Interviewer: What surface of the target, signal peptidase I from Paenibacillus cremeus, does this 64-residue minibinder cover?

Designer: It covers a helical stretch near the N-terminus and the strands and loops beside it. Better and worse here come from calculations on modelled structures, with no affinity measured.

Interviewer: The target sequence is MQINPIALKRLLSDRGYIHVPSHGISMAPLIRSGDICRFVPIEKLSDLRVGDIILFISNSGDLVGHRYIGTTTREGNVLYVCKGDFNRDSDPPIQADQIIGRMISIRGSKIEIHMSSFWMKIWGSMIVNIPVLSILIQYSIRVKRKLRAMMIHDNEISQ

The binder starts as MKKLTKEEVKELAKAIGALYREARRDGSIDEDDLLEAARDLAPANDEEFNREVYEIIKKEYLED

Modelled complex:
Amino acid sequence: MQINPIALKRLLSDRGYIHVPSHGISMAPLIRSGDICRFVPIEKLSDLRVGDIILFISNSGDLVGHRYIGTTTREGNVLYVCKGDFNRDSDPPIQADQIIGRMISIRGSKIEIHMSSFWMKIWGSMIVNIPVLSILIQYSIRVKRKLRAMMIHDNEISQ
Amino acid sequence: MKKLTKEEVKELAKAIGALYREARRDGSIDEDDLLEAARDLAPANDEEFNREVYEIIKKEYLED
């Protein structure tokens, strides 16, 4: 299902905020599948700060919420670079008109955690400034999956 | 004037419902979350339309 970016931007501007569920693992470990994320409009793109999580429509038309890590310039145009916390590599750069909003909070089990909090700022800074951290996270999660698969197999054998 | 038609809102509701379906990995999504999503799309002053939007979201959410 493709989302109409113009309609979504209009909704967000009119409503002032929207809630979008997280899916997949690209923002693990901070944001887990099923967490509800609150997004607000971005009044000026110059207000974005490195480490903010932004909502955008990817070049393939998917709705994505990834961490903003900076800009690049191609042929005189400013492009925006984002990265999933779990991902090793950054996303393909996006244009300004692909950006929908900025995340202000995460809600898991009815407890809301704001992006302005001290720990969320520290985590964002670590992801942006320590690229190897994402590799270590990937390794840790792959090991955990492997161990879980081994435990399920052993349980089936032992009944 | 930035106005969404009811048909545009219904299309967004289908897409939002599909996002919730993808996110329901362990059952952490509940009915209050879907009601909240419906309020995002169709605030309370048109209760019949809000209910219609909620049903669209729920239908997509429950598929599969």

The first design makes the replacements L12F and A18R in the binder's first helix. L12 rests against target A7, L8 and L11, while A18 has no steady partner. What happens?

Designer: The pair is predicted to weaken binding. F12 trades target A7 for I3, and R18 reaches target M1. The ring may fit less well than leucine, though the arginine could also be responsible.

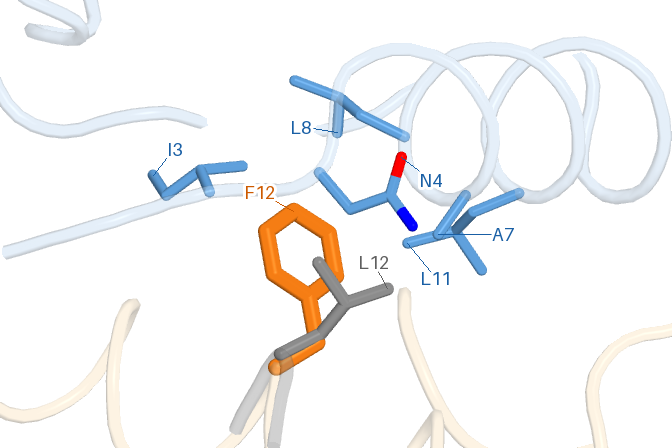
L12F beside target I3, A7, L8 and L11, with the old side chain gray, the new one orange and target residues blue. Each close-up shows one of several predicted models, with close polar atoms joined by dashes; the text goes by what most predictions agree on, which may be fewer bonds.

Interviewer: Back on the starting design, what about L12V with A23G? Binder A23 lies against target P21.

Designer: These are predicted to impair binding severely. V12 keeps only target L11, G23 loses P21, and binder L41 also loses L11. Both replacements remove nonpolar surface, and glycine may loosen the helix.

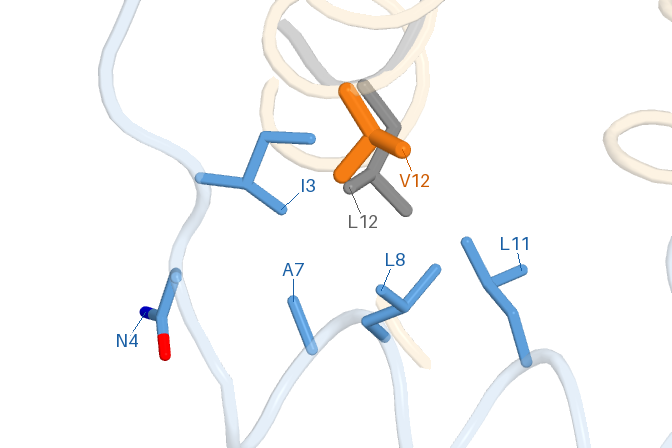
L12V with target A7, L8 and L11.

Interviewer: And L12A, at that same contact with the target helix, with D30P at a loop position that has no regular partner?

Designer: Binding is predicted to weaken sharply. A12 only grazes target L11, and P30 finds no partner. Alanine is probably too short to cover the patch, and proline may distort the loop, since neighbouring I29 loses target G34.

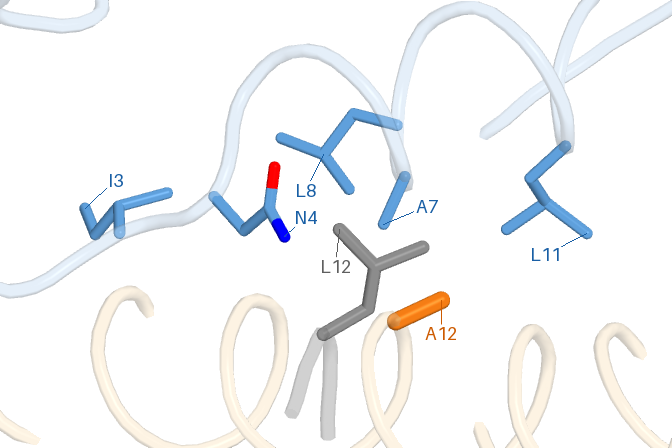
L12A near target A7, L8 and L11.

Interviewer: Next come A18E and Y20I. Binder A18 has no steady contact, and Y20 lies across target P21 and I36.

Designer: They are predicted to impair binding greatly, and the binder has no reliable placement. Isoleucine may fail to replace the broad ring, but without contacts to inspect, that is a guess.

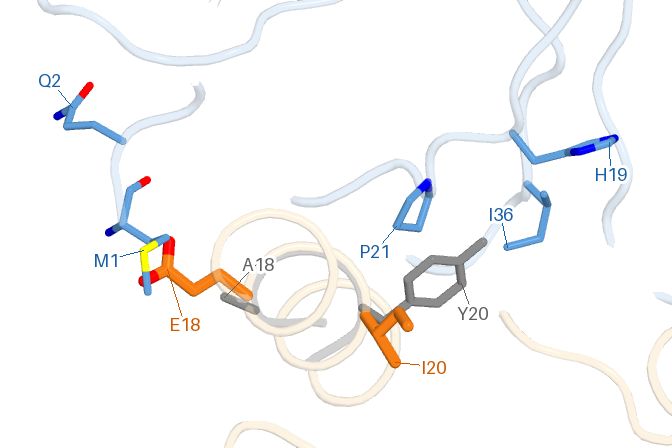
Y20I and A18E laid onto the earlier pose, with target M1, P21 and I36.

Interviewer: How about K14Y and D33E? Binder K14 brushes target M1, while D33 touches target I36 and forms a salt bridge with R107.

Designer: This design is predicted to weaken binding. Y14 has no steady partner, and E33 keeps both of the aspartate's contacts. The contacts offer little explanation.

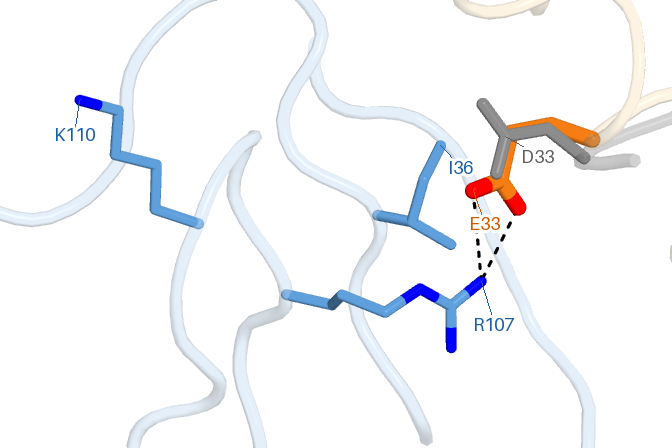
D33E with target I36 and R107.

Interviewer: Take I29V and L41S. Binder I29 sits against target G34, and L41, in the second helix, against target L11.

Designer: Together they are predicted to impair binding heavily. V29 keeps G34, but S41 scarcely reaches L11. Binder D40 also loses target I18 and its hydrogen bond to the H19 backbone. A small polar residue probably covers L11 poorly and unsettles its neighbour.

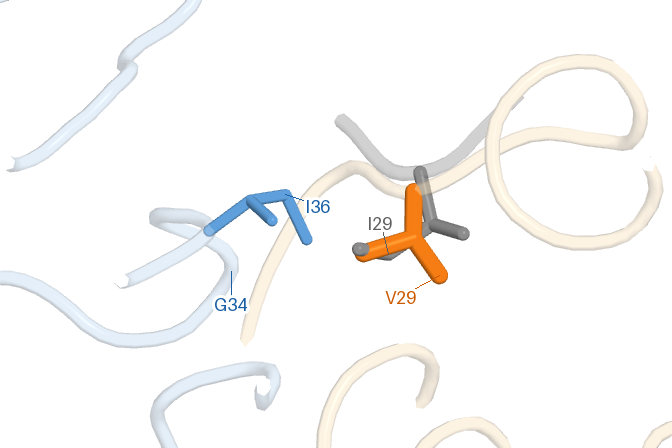
I29V beside target G34 and I36.

Interviewer: What of Y20N with E36Q? Y20 covers target P21 and I36, and binder E36 hydrogen-bonds to target H19 and pairs with R107.

Designer: The combination is predicted to weaken binding drastically, with no dependable arrangement of the complex. Losing the ring and losing the charge that complements R107 are both plausible causes.

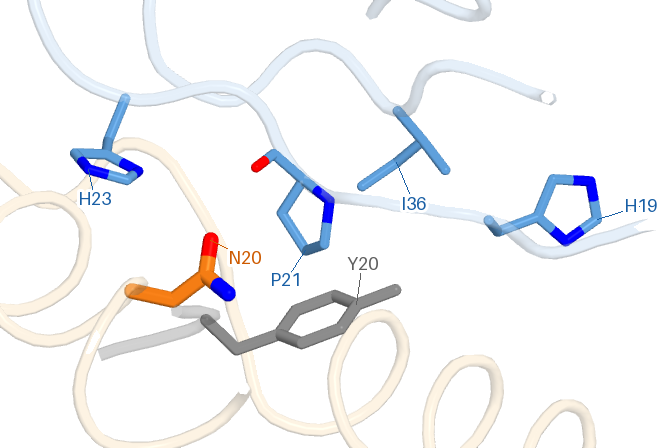
Y20N with target H19, P21 and I36.

Interviewer: Another design pairs Y20H, at that same P21 and I36 contact, with R39I. Binder R39 only skims target R15.

Designer: It is predicted to impair binding. H20 holds P21 but loses I36, and I39 stays marginal. The smaller, more polar ring seems unable to span both target residues.

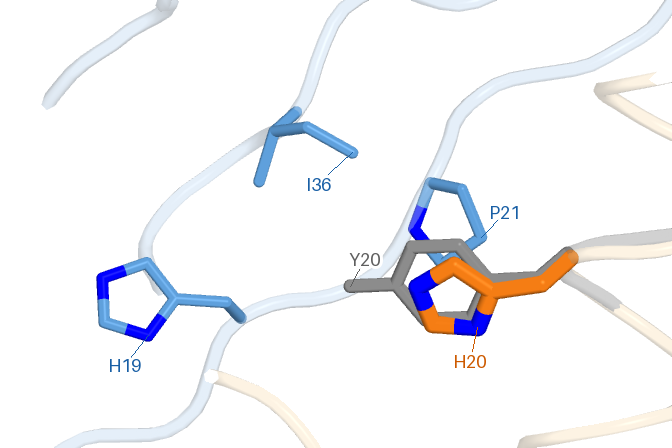
Y20H near target P21 and I36.

Interviewer: And L19N with S28D? Binder L19 rests on target P21, and S28 lightly touches target S33 and G34.

Designer: Those are predicted to weaken binding, so the start remains the best design so far. N19 keeps P21 and adds a hydrogen bond to target H23, while D28 just grazes G34. The new bond may not repay the lost nonpolar bulk, or the added charge may be unhelpful.

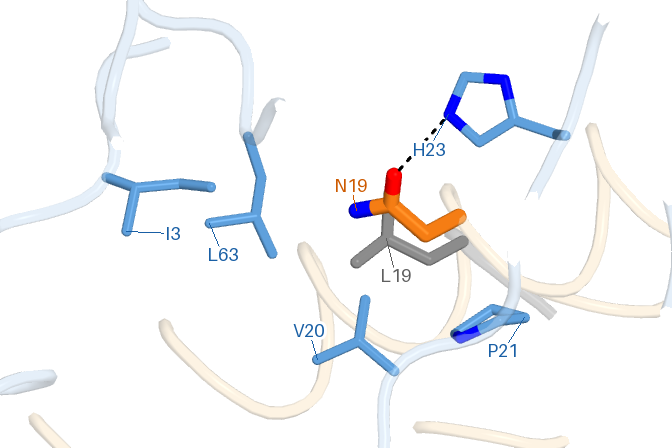
L19N with target P21, H23 and L63.

Interviewer: Now L19E and E22K. L19 has that P21 contact, and binder E22 leans on target H23.

Designer: This pair is predicted to improve binding, giving a new best design so far. E19 keeps target P21, reaches L63 and hydrogen-bonds to H23. Both K22 and binder A23 touch H23 too. Glutamate's extra length over asparagine may let it pack while its tip bonds, though K22 could share the credit.

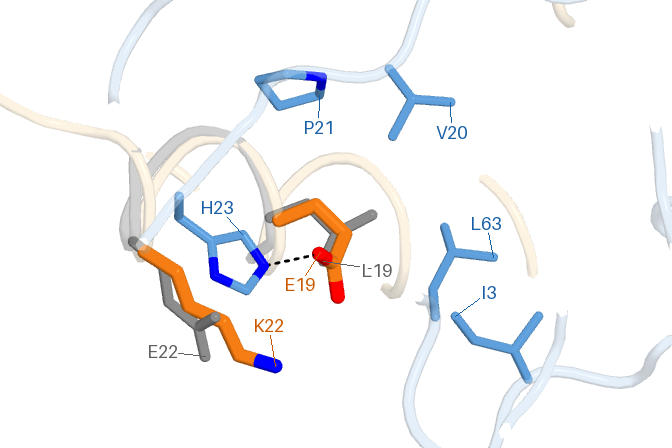
L19E and E22K with target P21, H23 and L63.

Interviewer: With those kept, consider K2R, Y20F, I29V and L41F. Binder K2 skims target R10, Y20 covers P21 and I36, I29 meets G34, and L41 meets L11.

Designer: The set is predicted to impair binding. F20 and F41 keep their partners and R2 stays peripheral, but V29 slips back from G34. A salt bridge from binder K3 to target D14 and the contact of binder A23 with H23 also go. Several small losses may add up.

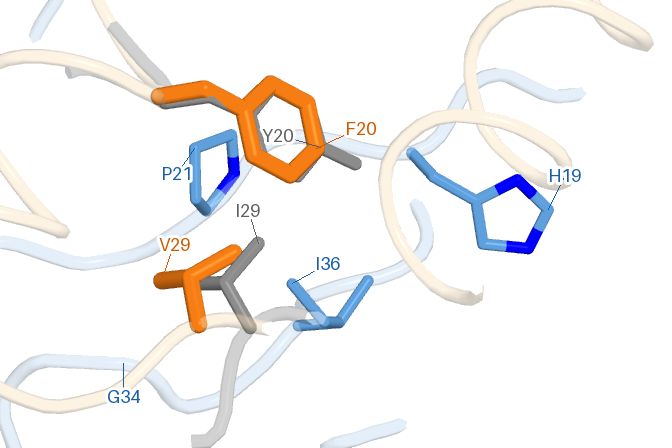
Y20F and I29V with target P21, G34 and I36.

Interviewer: What about L41I and P43H? L41 touches target L11, and P43, in a binder loop, has no steady partner.

Designer: Binding is predicted to weaken greatly. H43 reaches target D14 and R15, and binder D40 gains a salt bridge with R15 while losing I18. But I41 hardly meets L11, so branching near the backbone may suit this position poorly.

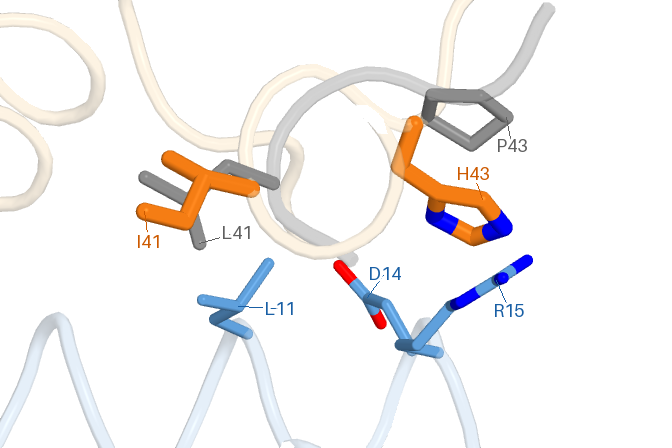
L41I and P43H beside target L11, D14 and R15.

Interviewer: Next are L4V, E19Q, K22E and E36D. Binder L4 covers target A7, R10 and L11, E19 meets P21, L63 and H23, K22 touches H23, and E36 engages H19 and R107.

Designer: They are predicted to impair binding. Q19 and E22 preserve their contacts, but V4 loses target A7, and D36 keeps R107 while losing H19. Shortening those two side chains may outweigh the hydrogen bonds binder D26 gains nearby.

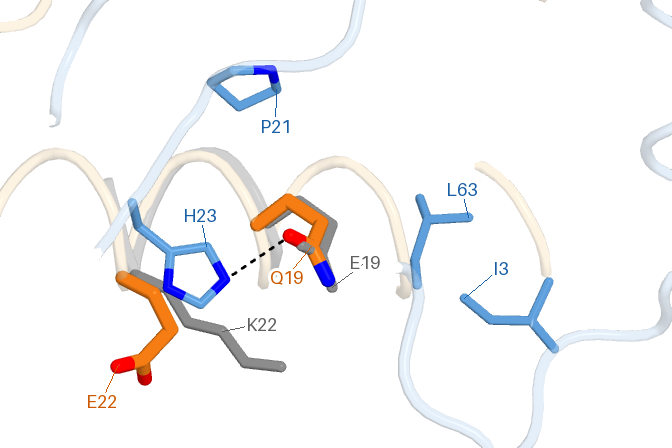
E19Q and K22E with target P21, H23 and L63.

Interviewer: And E11M with D40T? Binder E11 has no regular partner. D40 touches target I18 and hydrogen-bonds to both the backbone and side chain of H19.

Designer: That design is predicted to weaken binding severely. M11 finds nothing, while T40 loses the H19 bonds and instead touches target Y17, with a backbone hydrogen bond to R15. Binder I29 and D33 lose packing too, suggesting that the carboxylate helps align the whole interface.

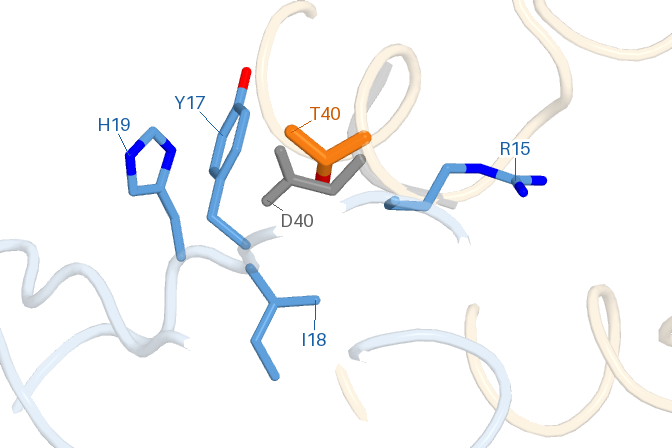
D40T with target R15, Y17, I18 and H19.

Interviewer: How do I16M, D30T, R39E and P43H fare? Of these binder residues, only R39 has even a light contact, with target R15.

Designer: They are predicted to strengthen binding, and all four join the best design so far. H43 lies against target D14 and R15 and hydrogen-bonds to D14. Binder D40 gains the R15 salt bridge, while K3 loses its bridge to D14. M16 and E39 only graze the target, and T30 stays clear. Histidine may pay off now that L41 is intact, and reversing the charge near R15 could help, but neither is isolated.

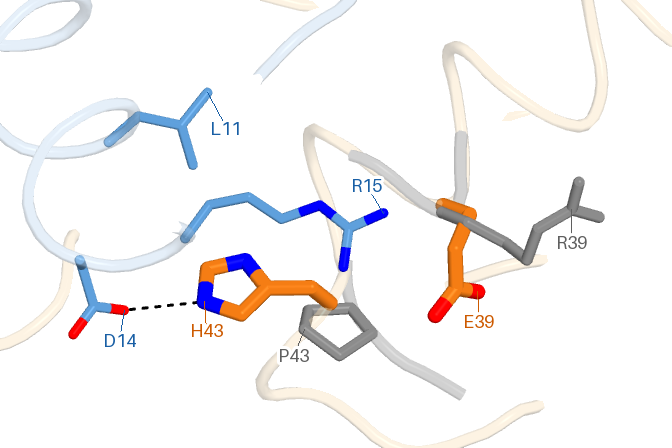
P43H and R39E beside target L11, D14 and R15.

Interviewer: Building on that, what about T5S and D26S? Binder T5 has no steady contact, and D26 brushes target S33.

Designer: These are predicted to improve binding, so both are kept. S5 stays off the interface, S26 settles against S33, and binder S28 gains a hydrogen bond to the backbone of target G34. A small neutral side chain may let this corner sit closer.

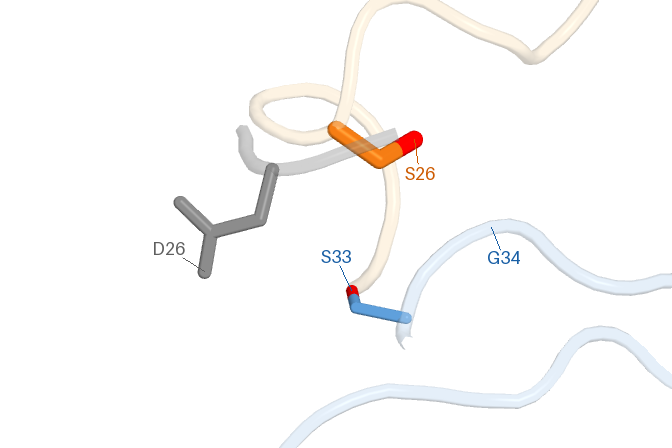
D26S with target S33 and G34.

Interviewer: Then L12I, Y20L, K22T and S26N? Binder L12 covers target A7, L8 and L11, Y20 covers P21 and I36, K22 touches H23, and S26 touches S33.

Designer: The four are predicted to impair binding drastically, leaving the binder's position uncertain. Reshaping the side chains at 12 and 20 is a plausible cause, given the earlier designs, but there are no contacts to confirm it.

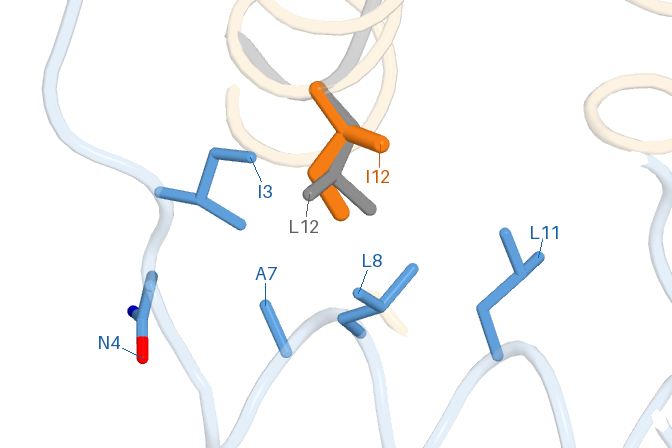
L12I laid onto the earlier pose, with target A7, L8 and L11.

Interviewer: Which design comes out best overall?

Designer: The one carrying T5S, I16M, L19E, E22K, D26S, D30T, R39E and P43H. It is predicted to bind far better than the start, with a confidently modelled interface.

Its sequence is MKKLSKEEVKELAKAMGAEYRKARRSGSITEDDLLEAAEDLAHANDEEFNREVYEIIKKEYLED

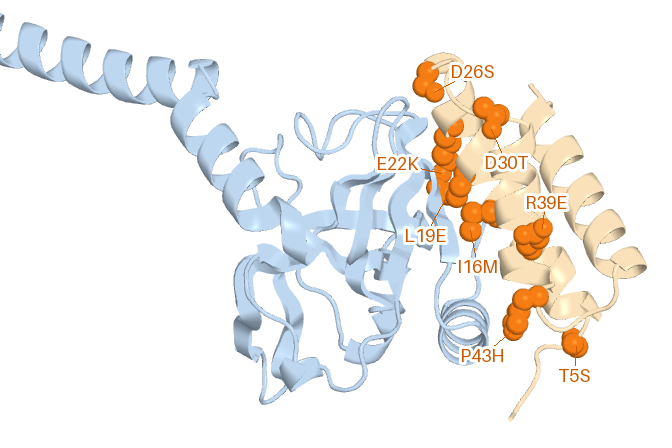
The final complex, with the target pale blue, the binder pale orange and side chains that differ from the start as orange spheres.

Interviewer: So what does this target want from a binder?

Designer: The predictions favor leucines at binder positions 4, 12 and 41 around target L11, tyrosine at 20 across target P21 and I36, and isoleucine at 29 against target G34. They favor an acidic face on the second helix, with D33 and E36 facing target R107, E36 and D40 bonding to H19, and D40 also meeting R15.

At the edges, they favor a long polar residue at 19 reaching target H23 and L63, serine at 26 beside target S33, and histidine at 43 by target D14. Since replacements came in groups, these individual preferences are inferences. The predictions argue against shrinking or reshaping the leucines, giving up the ring at 20, or shortening or neutralizing the acids that hold target H19.